The starting design was a 94-residue minibinder that laid its β-sheet against the strands and adjoining loops of a thioesterase.

Target sequence: MPESPTIVTVDLRWSDLDALRHVNNVQFLRLLEEARIKAFHEWFGPVRRSNGLLVAHAEIDYLDQLHFRGQAVAVHLWVSRVAGASFDTSYELYDSPESDAKLCARALTTQVAFDLTDQKPVRIPDDLREVLDAHSGPPVAMKRRGA

Starting binder: GHIPVRVLEIKSLLPLMEELRKQGVSVFLEQDDNGDLNVLVEFDVSKGIDDAVVVIVKNFDENSEADREKVRRIIEEVVEKVFKDPNAEIEKTR

The two are predicted to dock like this:
């Protein structure tokens, strides 16, 4: 985990909870996606982009149940690998934004830079690469590497 | 946002892709709305190769053994050529 990851709070909805007041595991990915969209808007907002980002791979380790403790969860996220056309985002999901929060999941997604018109991967533009490098840190410690 | 491609997992290629990942090579397979498959092959920066190769396979049928084997051969060819010469010219449409 880097010294200063981006921290995004994501509001929980009643539809996120099962009958036992736990956040369903499927909803973990949705919470991470919401955080990623907000973080990317913040990171790339100064940089005009003409291409899309395709999520081509995802990994998640479920470390603990996510209980409803309040109105929001916290996602810590950062960039952990930048290659020619793709980059990895690393995530930690916490059950609250408070200092006593419990780590509930670790995750990694791979985003591929994409020309929406041609429907093809493209090289990451240099200005986007600079933004990604500014948010970089070591890869999140996943239990299983690869498949 | 909506991106008009479908990410594919081709089970018969998983052992090759896992072996390549151990060698610092990542492969991504995405089929577009025209039925063409993007075969993206990326190389780990630690190999001194800051490059990605995209090979387009026209009218790919994931249920065709012949098409799946064509993709296998493309991946192997790209990796072999780039490891021999990072500046190698690669045929981008098949």

All structures and changes in binding described here were predicted computationally, and none was confirmed by measurement.

The binder's I3, V5, V7, F28 and L40 covered a largely nonpolar target surface that included L54, A56, V112, F114 and P121. On one flank, the binder's D33 and N38 hydrogen-bonded to the target's Q119. On the other, the binder's E42 engaged the target's R81 and S86, which bracket a short loop. Each design was compared with its parent, the best design up to that point.

## Design 1: position 56

The mutation was I to F at position 56, on the binder's fourth strand, where isoleucine rested against the target's K120. Predicted binding went down, and the parent was kept. The variant could not be placed reliably on the target, so no contacts were available to explain the loss.

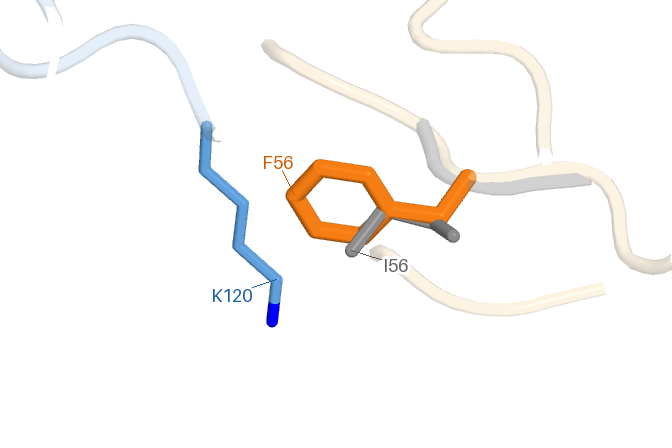
I to F at position 56 beside the target's K120, with the old side chain gray, the new one orange and the target blue. Here and below, any dashes link polar atoms that lie close in one sampled model; only those that persist from model to model count as bonds in the text.

## Design 2: position 30

E to H at position 30 replaced a second-strand glutamate that lay against the target's L54. The variant was predicted to bind worse and was set aside. Its placement was uncertain, though a polar, rigid imidazole may have been a poor match for this nonpolar surface.

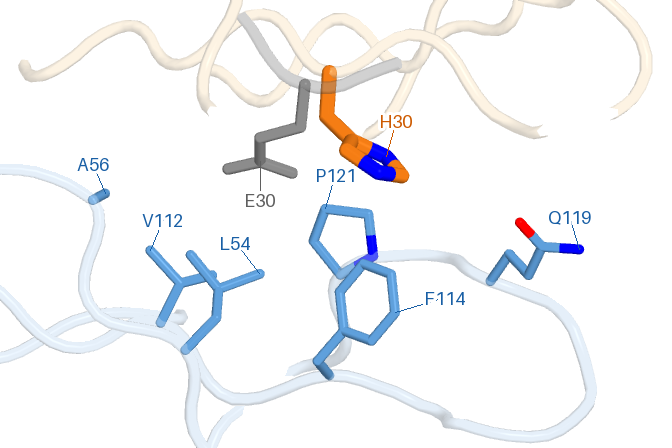
E to H at position 30, near the target's L54, V112 and F114.

## Design 3: position 50

D to L at position 50 altered a loop residue that only grazed the target's G84 and R129. The predicted outcome was a large loss of affinity, so aspartate stayed. No dependable binding geometry emerged. A negative charge near the target's R129 may have mattered more than the light contact suggested.

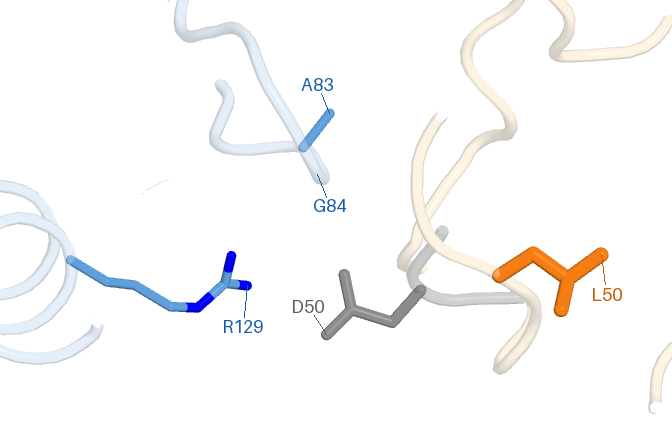
D to L at position 50, overlaid on the parent's pose, with the target's A83, G84 and R129.

## Design 4: position 30

E to I at position 30 put a branched hydrocarbon in place of the glutamate beside the target's L54. Adding it was expected to make binding tighter, and this design became the parent. Isoleucine touched both L54 and F114 of the target. Covering that patch without burying a charge probably outweighed the loss of salt bridges to the target's K120 and R81.

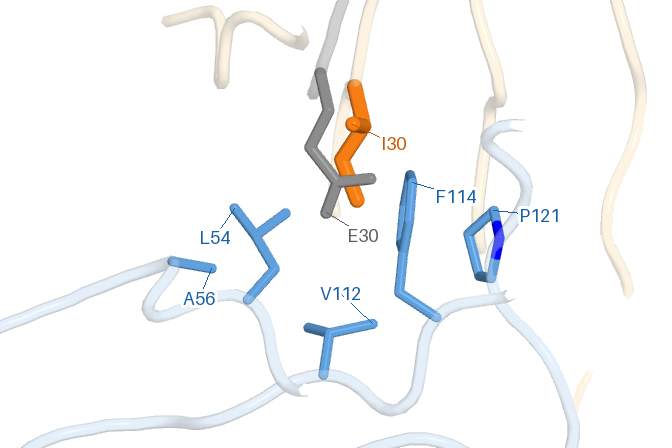
E to I at position 30, with the target's L54, F114 and P121.

## Design 5: position 28

F to I at position 28 removed a second-strand ring that sat on the target's A56 and T110. When it was modeled, the stability of the complex was about the same, and the parent was retained. Isoleucine only brushed that surface, but a new salt bridge from the binder's R21 to the target's D88 may have compensated.

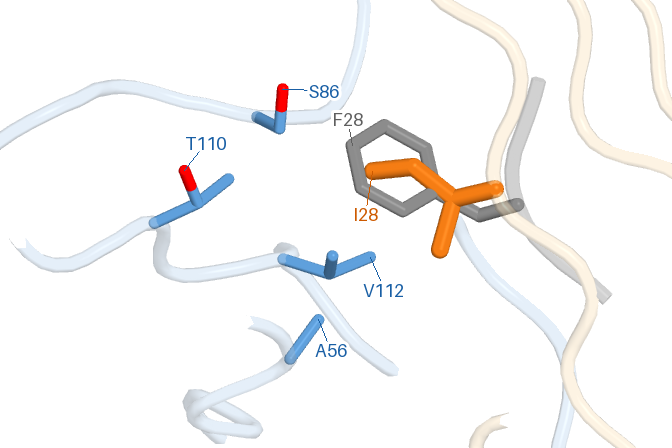
F to I at position 28, facing the target's A56, S86, T110 and V112.

## Design 6: position 38

N to W at position 38 replaced a third-strand asparagine that hydrogen-bonded to the target's Q119 backbone and leaned on K120 and P121. Computed binding fell, and the mutation was dropped. Tryptophan kept the packing but lost the hydrogen bond, and the backbone bond between the binder's D33 and the target's Q119 also disappeared. Its bulk probably disturbed this flank.

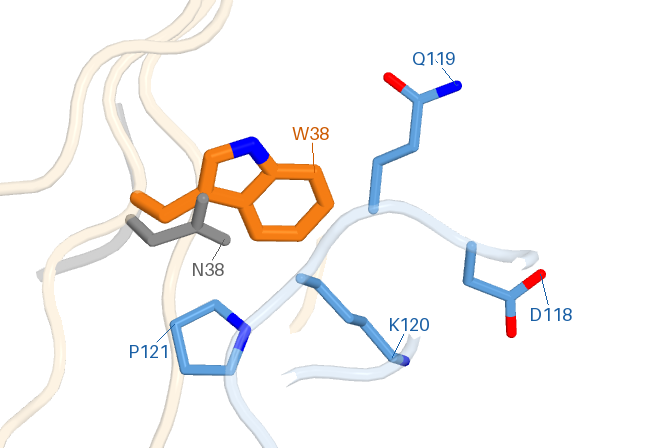
N to W at position 38, alongside the target's D118 through P121.

## Design 7: positions 28 and 56

F to D at position 28 came with I to L at position 56. The phenylalanine had covered the target's A56 and T110, and the isoleucine had met its K120. The variant was predicted to bind worse and was not kept. Aspartate made only glancing contact, and leucine made no lasting one. A carboxylate on a mostly nonpolar surface was a plausible cost, although the two effects could not be separated.

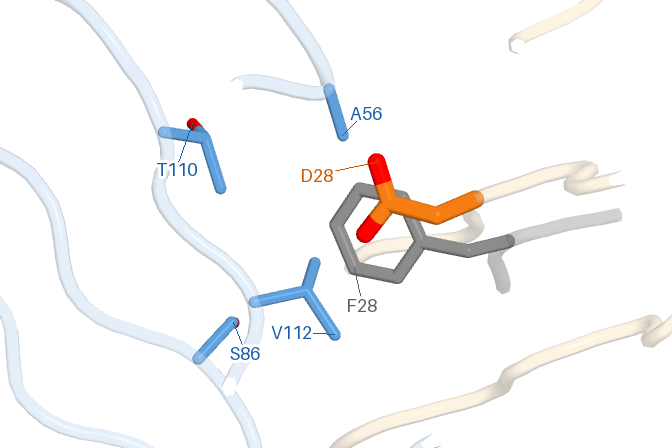
F to D at position 28, with the target's A56, T110 and V112.

## Design 8: position 32

D to S at position 32 changed a second-strand residue lying against the target's Q119. The prediction was essentially no change in affinity, and the parent stood. Serine kept that contact and added a hydrogen bond to the Q119 backbone, which perhaps did little more than replace a bond to water.

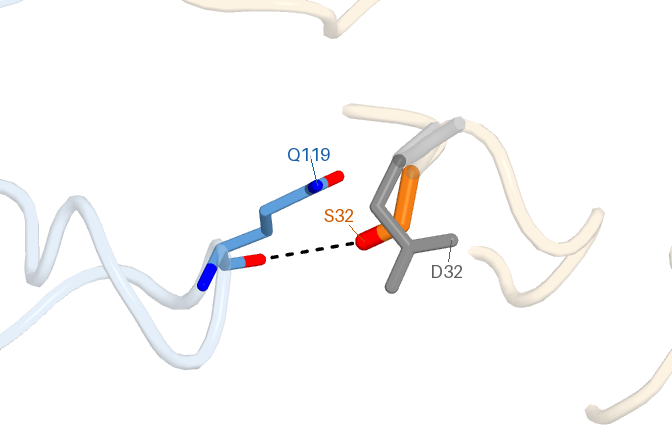
D to S at position 32, next to the target's Q119.

## Design 9: positions 40 and 49

L to V at position 40 shortened a third-strand residue touching the target's A85 and P121, while I to G at position 49 removed a loop side chain that skimmed its R123. Together they were expected to weaken binding, and neither was kept. Valine held the target's P121 but lost A85, and the binder's D33 lost its backbone bond to the target's Q119. Shorter reach, a looser glycine loop or both could have been responsible.

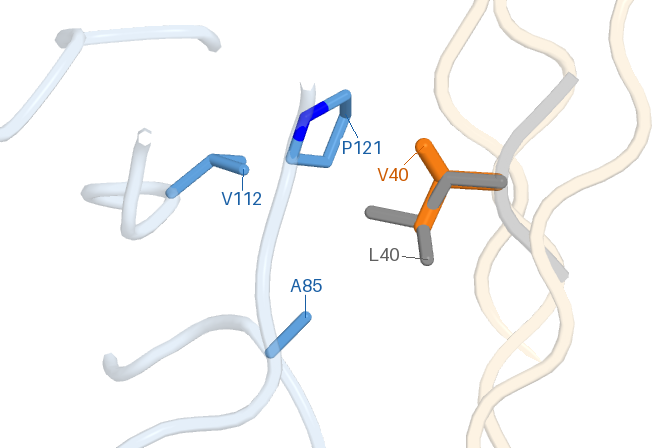
L to V at position 40, with the target's A85, V112 and P121.

## Design 10: positions 3 and 38

I to L at position 3 was paired with N to S at position 38. The isoleucine, in the N-terminal loop, contacted the target's L54, F114 and L116, and the asparagine bonded to its Q119 backbone. The modeled complex was about as stable as before, so the parent remained. Leucine reached the same partners, while serine lost the hydrogen bond. Either that bond was dispensable or something offset it, possibly a restored salt bridge between the binder's D32 and the target's K120.

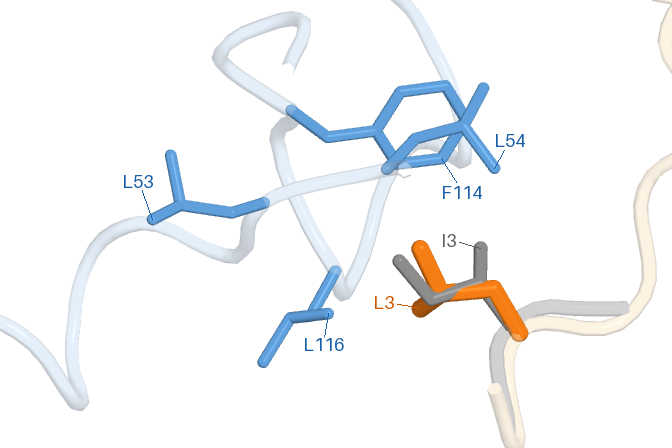
I to L at position 3, among the target's L53, L54, F114 and L116.

## Design 11: positions 42 and 52

E to L at position 42 removed a third-strand carboxylate hydrogen-bonded to the target's A85 and S86, and A to M at position 52 enlarged a fourth-strand residue resting on its G84. Predicted binding declined, and the pair was discarded. The binder sat differently, with leucine on the target's V112 and P121 and methionine on A85. Losing the polar anchor or crowding the target loop might have moved it.

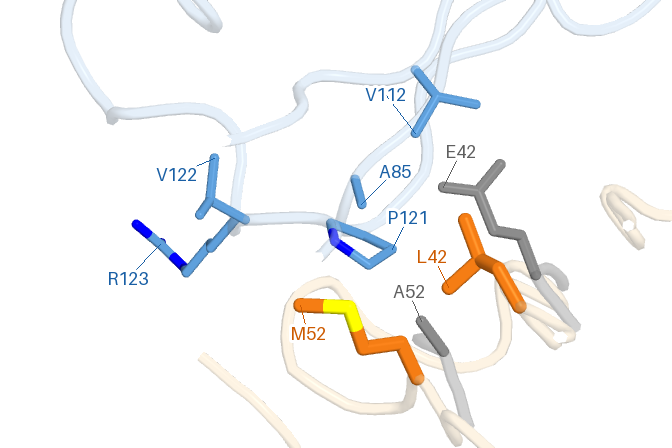
E to L at position 42 and A to M at position 52, with the parent overlaid on the new pose near the target's A85, V112 and P121.

## Design 12: position 28

F to L at position 28 exchanged the ring over the target's A56 and T110 for an aliphatic group. The variant bound worse in the prediction, and phenylalanine stayed. Leucine retained A56 but lost T110. Because isoleucine had been tolerated with even lighter contact, packing alone did not explain the result.

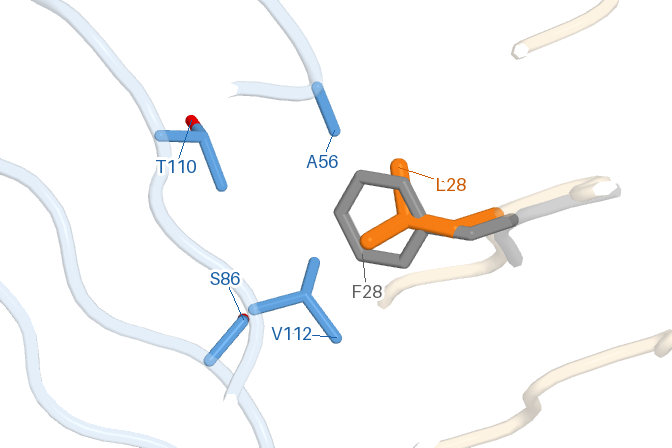
F to L at position 28, over the target's A56 and T110.

## Design 13: position 30

I to L at position 30 moved the branch point of the side chain touching the target's L54 and F114. The predicted outcome was a loss of affinity, leaving the parent in place. Leucine contacted the target's F114 and P121, and both it and the binder's V5 were off L54. Shape, as well as hydrophobicity, seemed to matter here.

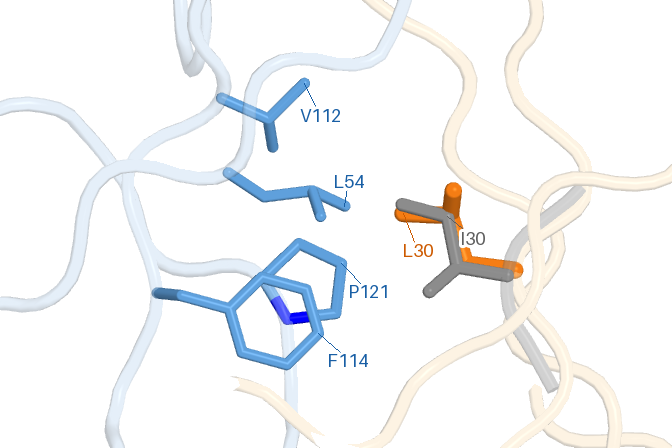
I to L at position 30, with the target's L54, V112, F114 and P121.

## Design 14: position 42

E to D at position 42 took one methylene from the side chain that bonded to the target's A85 and S86. The change was expected to make binding far tighter, and this design became the parent.

Aspartate hydrogen-bonded to the target backbone at G84, A85 and S86, and to the S86 side chain. The binder's F43 also gained a backbone-to-backbone bond with the target's G84, and the binder's D44 settled against the target's R81. The shorter side chain probably seated its carboxylate among the loop's amide groups while letting the two main chains draw together.

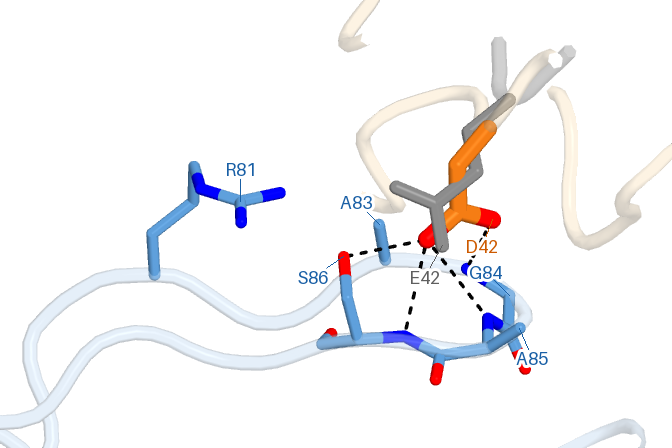
E to D at position 42, beside the target's R81 and A83 through S86.

## Design 15: positions 38 and 88

N to V at position 38 replaced the asparagine bonded to the target's Q119 backbone, and A to V at position 88 changed a loop residue with no persistent target contact. When the pair was modeled, the complex was destabilized, so neither was carried forward. V38 touched the target's P121, while V88 stayed off the interface. As with tryptophan, both the asparagine's bond and the backbone bond between the binder's D33 and the target's Q119 vanished, which suggested position 38 as the cause without isolating it.

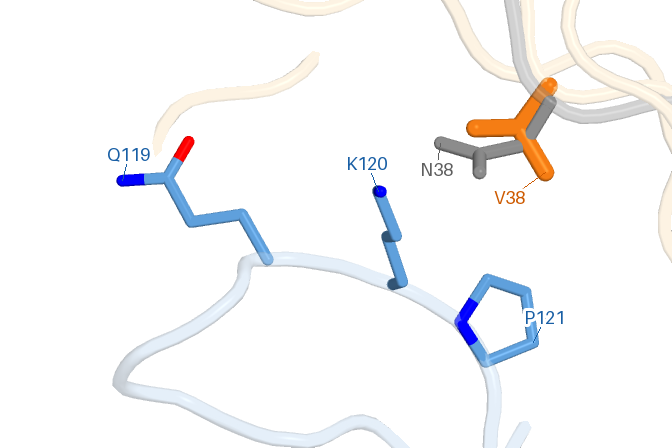
N to V at position 38, with the target's Q119, K120 and P121.

## Design 16: position 21

R to E at position 21 reversed a charge on the first helix, where arginine paired with the target's E59 but also lay near its R145. Predicted binding went down, and arginine was retained. Glutamate found no stable partner. The lost salt bridge was probably worth more than any relief from repulsion.

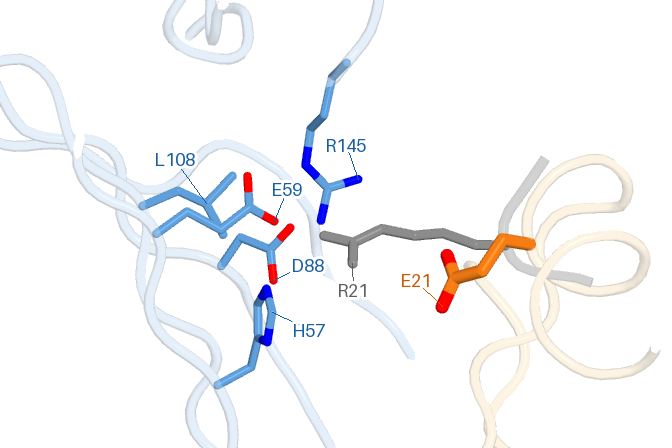
R to E at position 21, near the target's E59, D88 and R145.

## Design 17: positions 32 and 51

D to K at position 32 was combined with D to R at position 51. The first aspartate lay against the target's Q119, and the second, on the fourth strand, grazed its G84. The variant was predicted to bind better and became the parent. Lysine kept the Q119 contact and reached the target's D118 backbone with a hydrogen bond, while arginine only brushed G84 and R123. The binder's V54 also met the target's K120. The new contacts or the more positive charge may have helped, but neither mutation was tested alone.

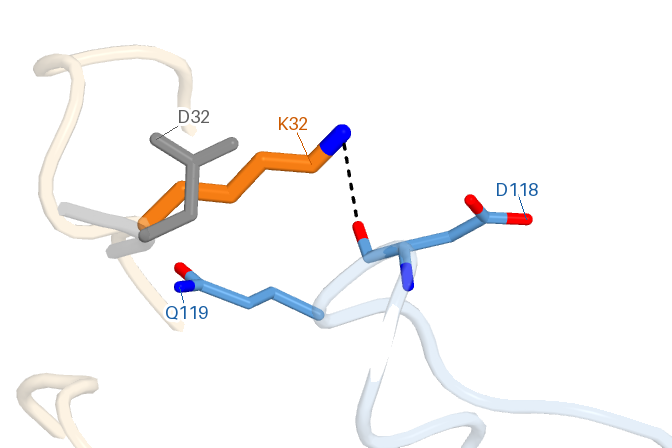
D to K at position 32, with the target's D118 and Q119.

## Design 18: position 56

I to D at position 56 replaced an isoleucine that had no consistent target contact in this parent. The predicted affinity was about the same, and the parent was kept. Aspartate likewise stayed clear of the target, which probably explained the tolerance. The binder's K32 lost its bond to the target's D118, and the binder's V54 left the target's K120, suggesting that neither contact was essential.

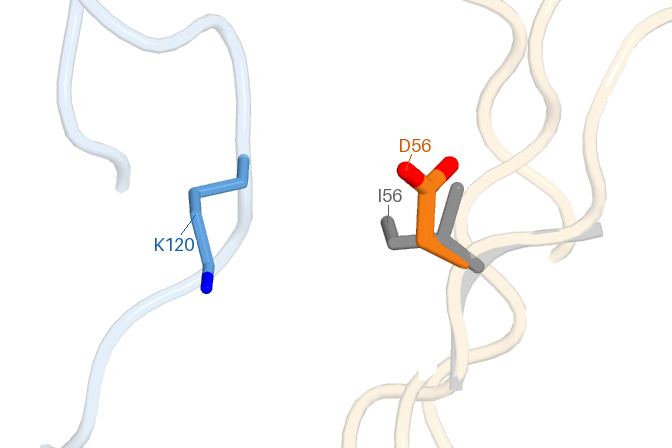
I to D at position 56, shown with the target's K120.

## What the target favored

The best of the series was design 17, predicted to bind far better than the start. It carried E to I at position 30, D to K at position 32, E to D at position 42 and D to R at position 51.

Final binder: GHIPVRVLEIKSLLPLMEELRKQGVSVFLIQKDNGDLNVLVDFDVSKGIDRAVVVIVKNFDENSEADREKVRRIIEEVVEKVFKDPNAEIEKTR

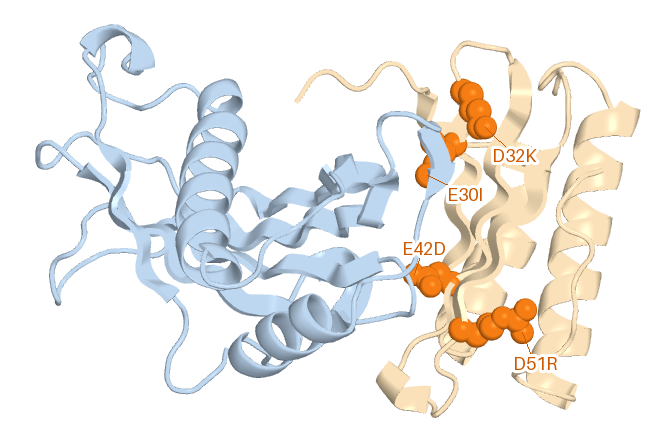
The whole final complex, with the target pale blue, the binder pale orange and the side chains that differ from the start as orange spheres.

In this confidently modeled interface, the target's V82 to S86 segment offered mainly backbone. The predictions favored a short carboxylate at binder position 42 to engage it, accompanied by main-chain bonds from the binder's F43 and V45. Across the target's nonpolar surface, they favored isoleucine at binder position 30 against the target's L54 and F114, supported by the binder's I3, V5, F28 and L40. At position 28, only isoleucine matched phenylalanine among the replacements tried.

Around the rim, the predictions favored a small polar residue at binder position 38, arginine at 21, and aspartate at 50, which ultimately paired with the target's R123 and R129. Basic residues at binder positions 32 and 51 helped as a pair.

The changes they disfavored were histidine or leucine at binder position 30, leucine at 28 or 50, tryptophan at 38, phenylalanine at 56 and charge reversal at 21. Added hydrophobicity improved predicted binding only where the target was nonpolar and the side chain's shape fitted it.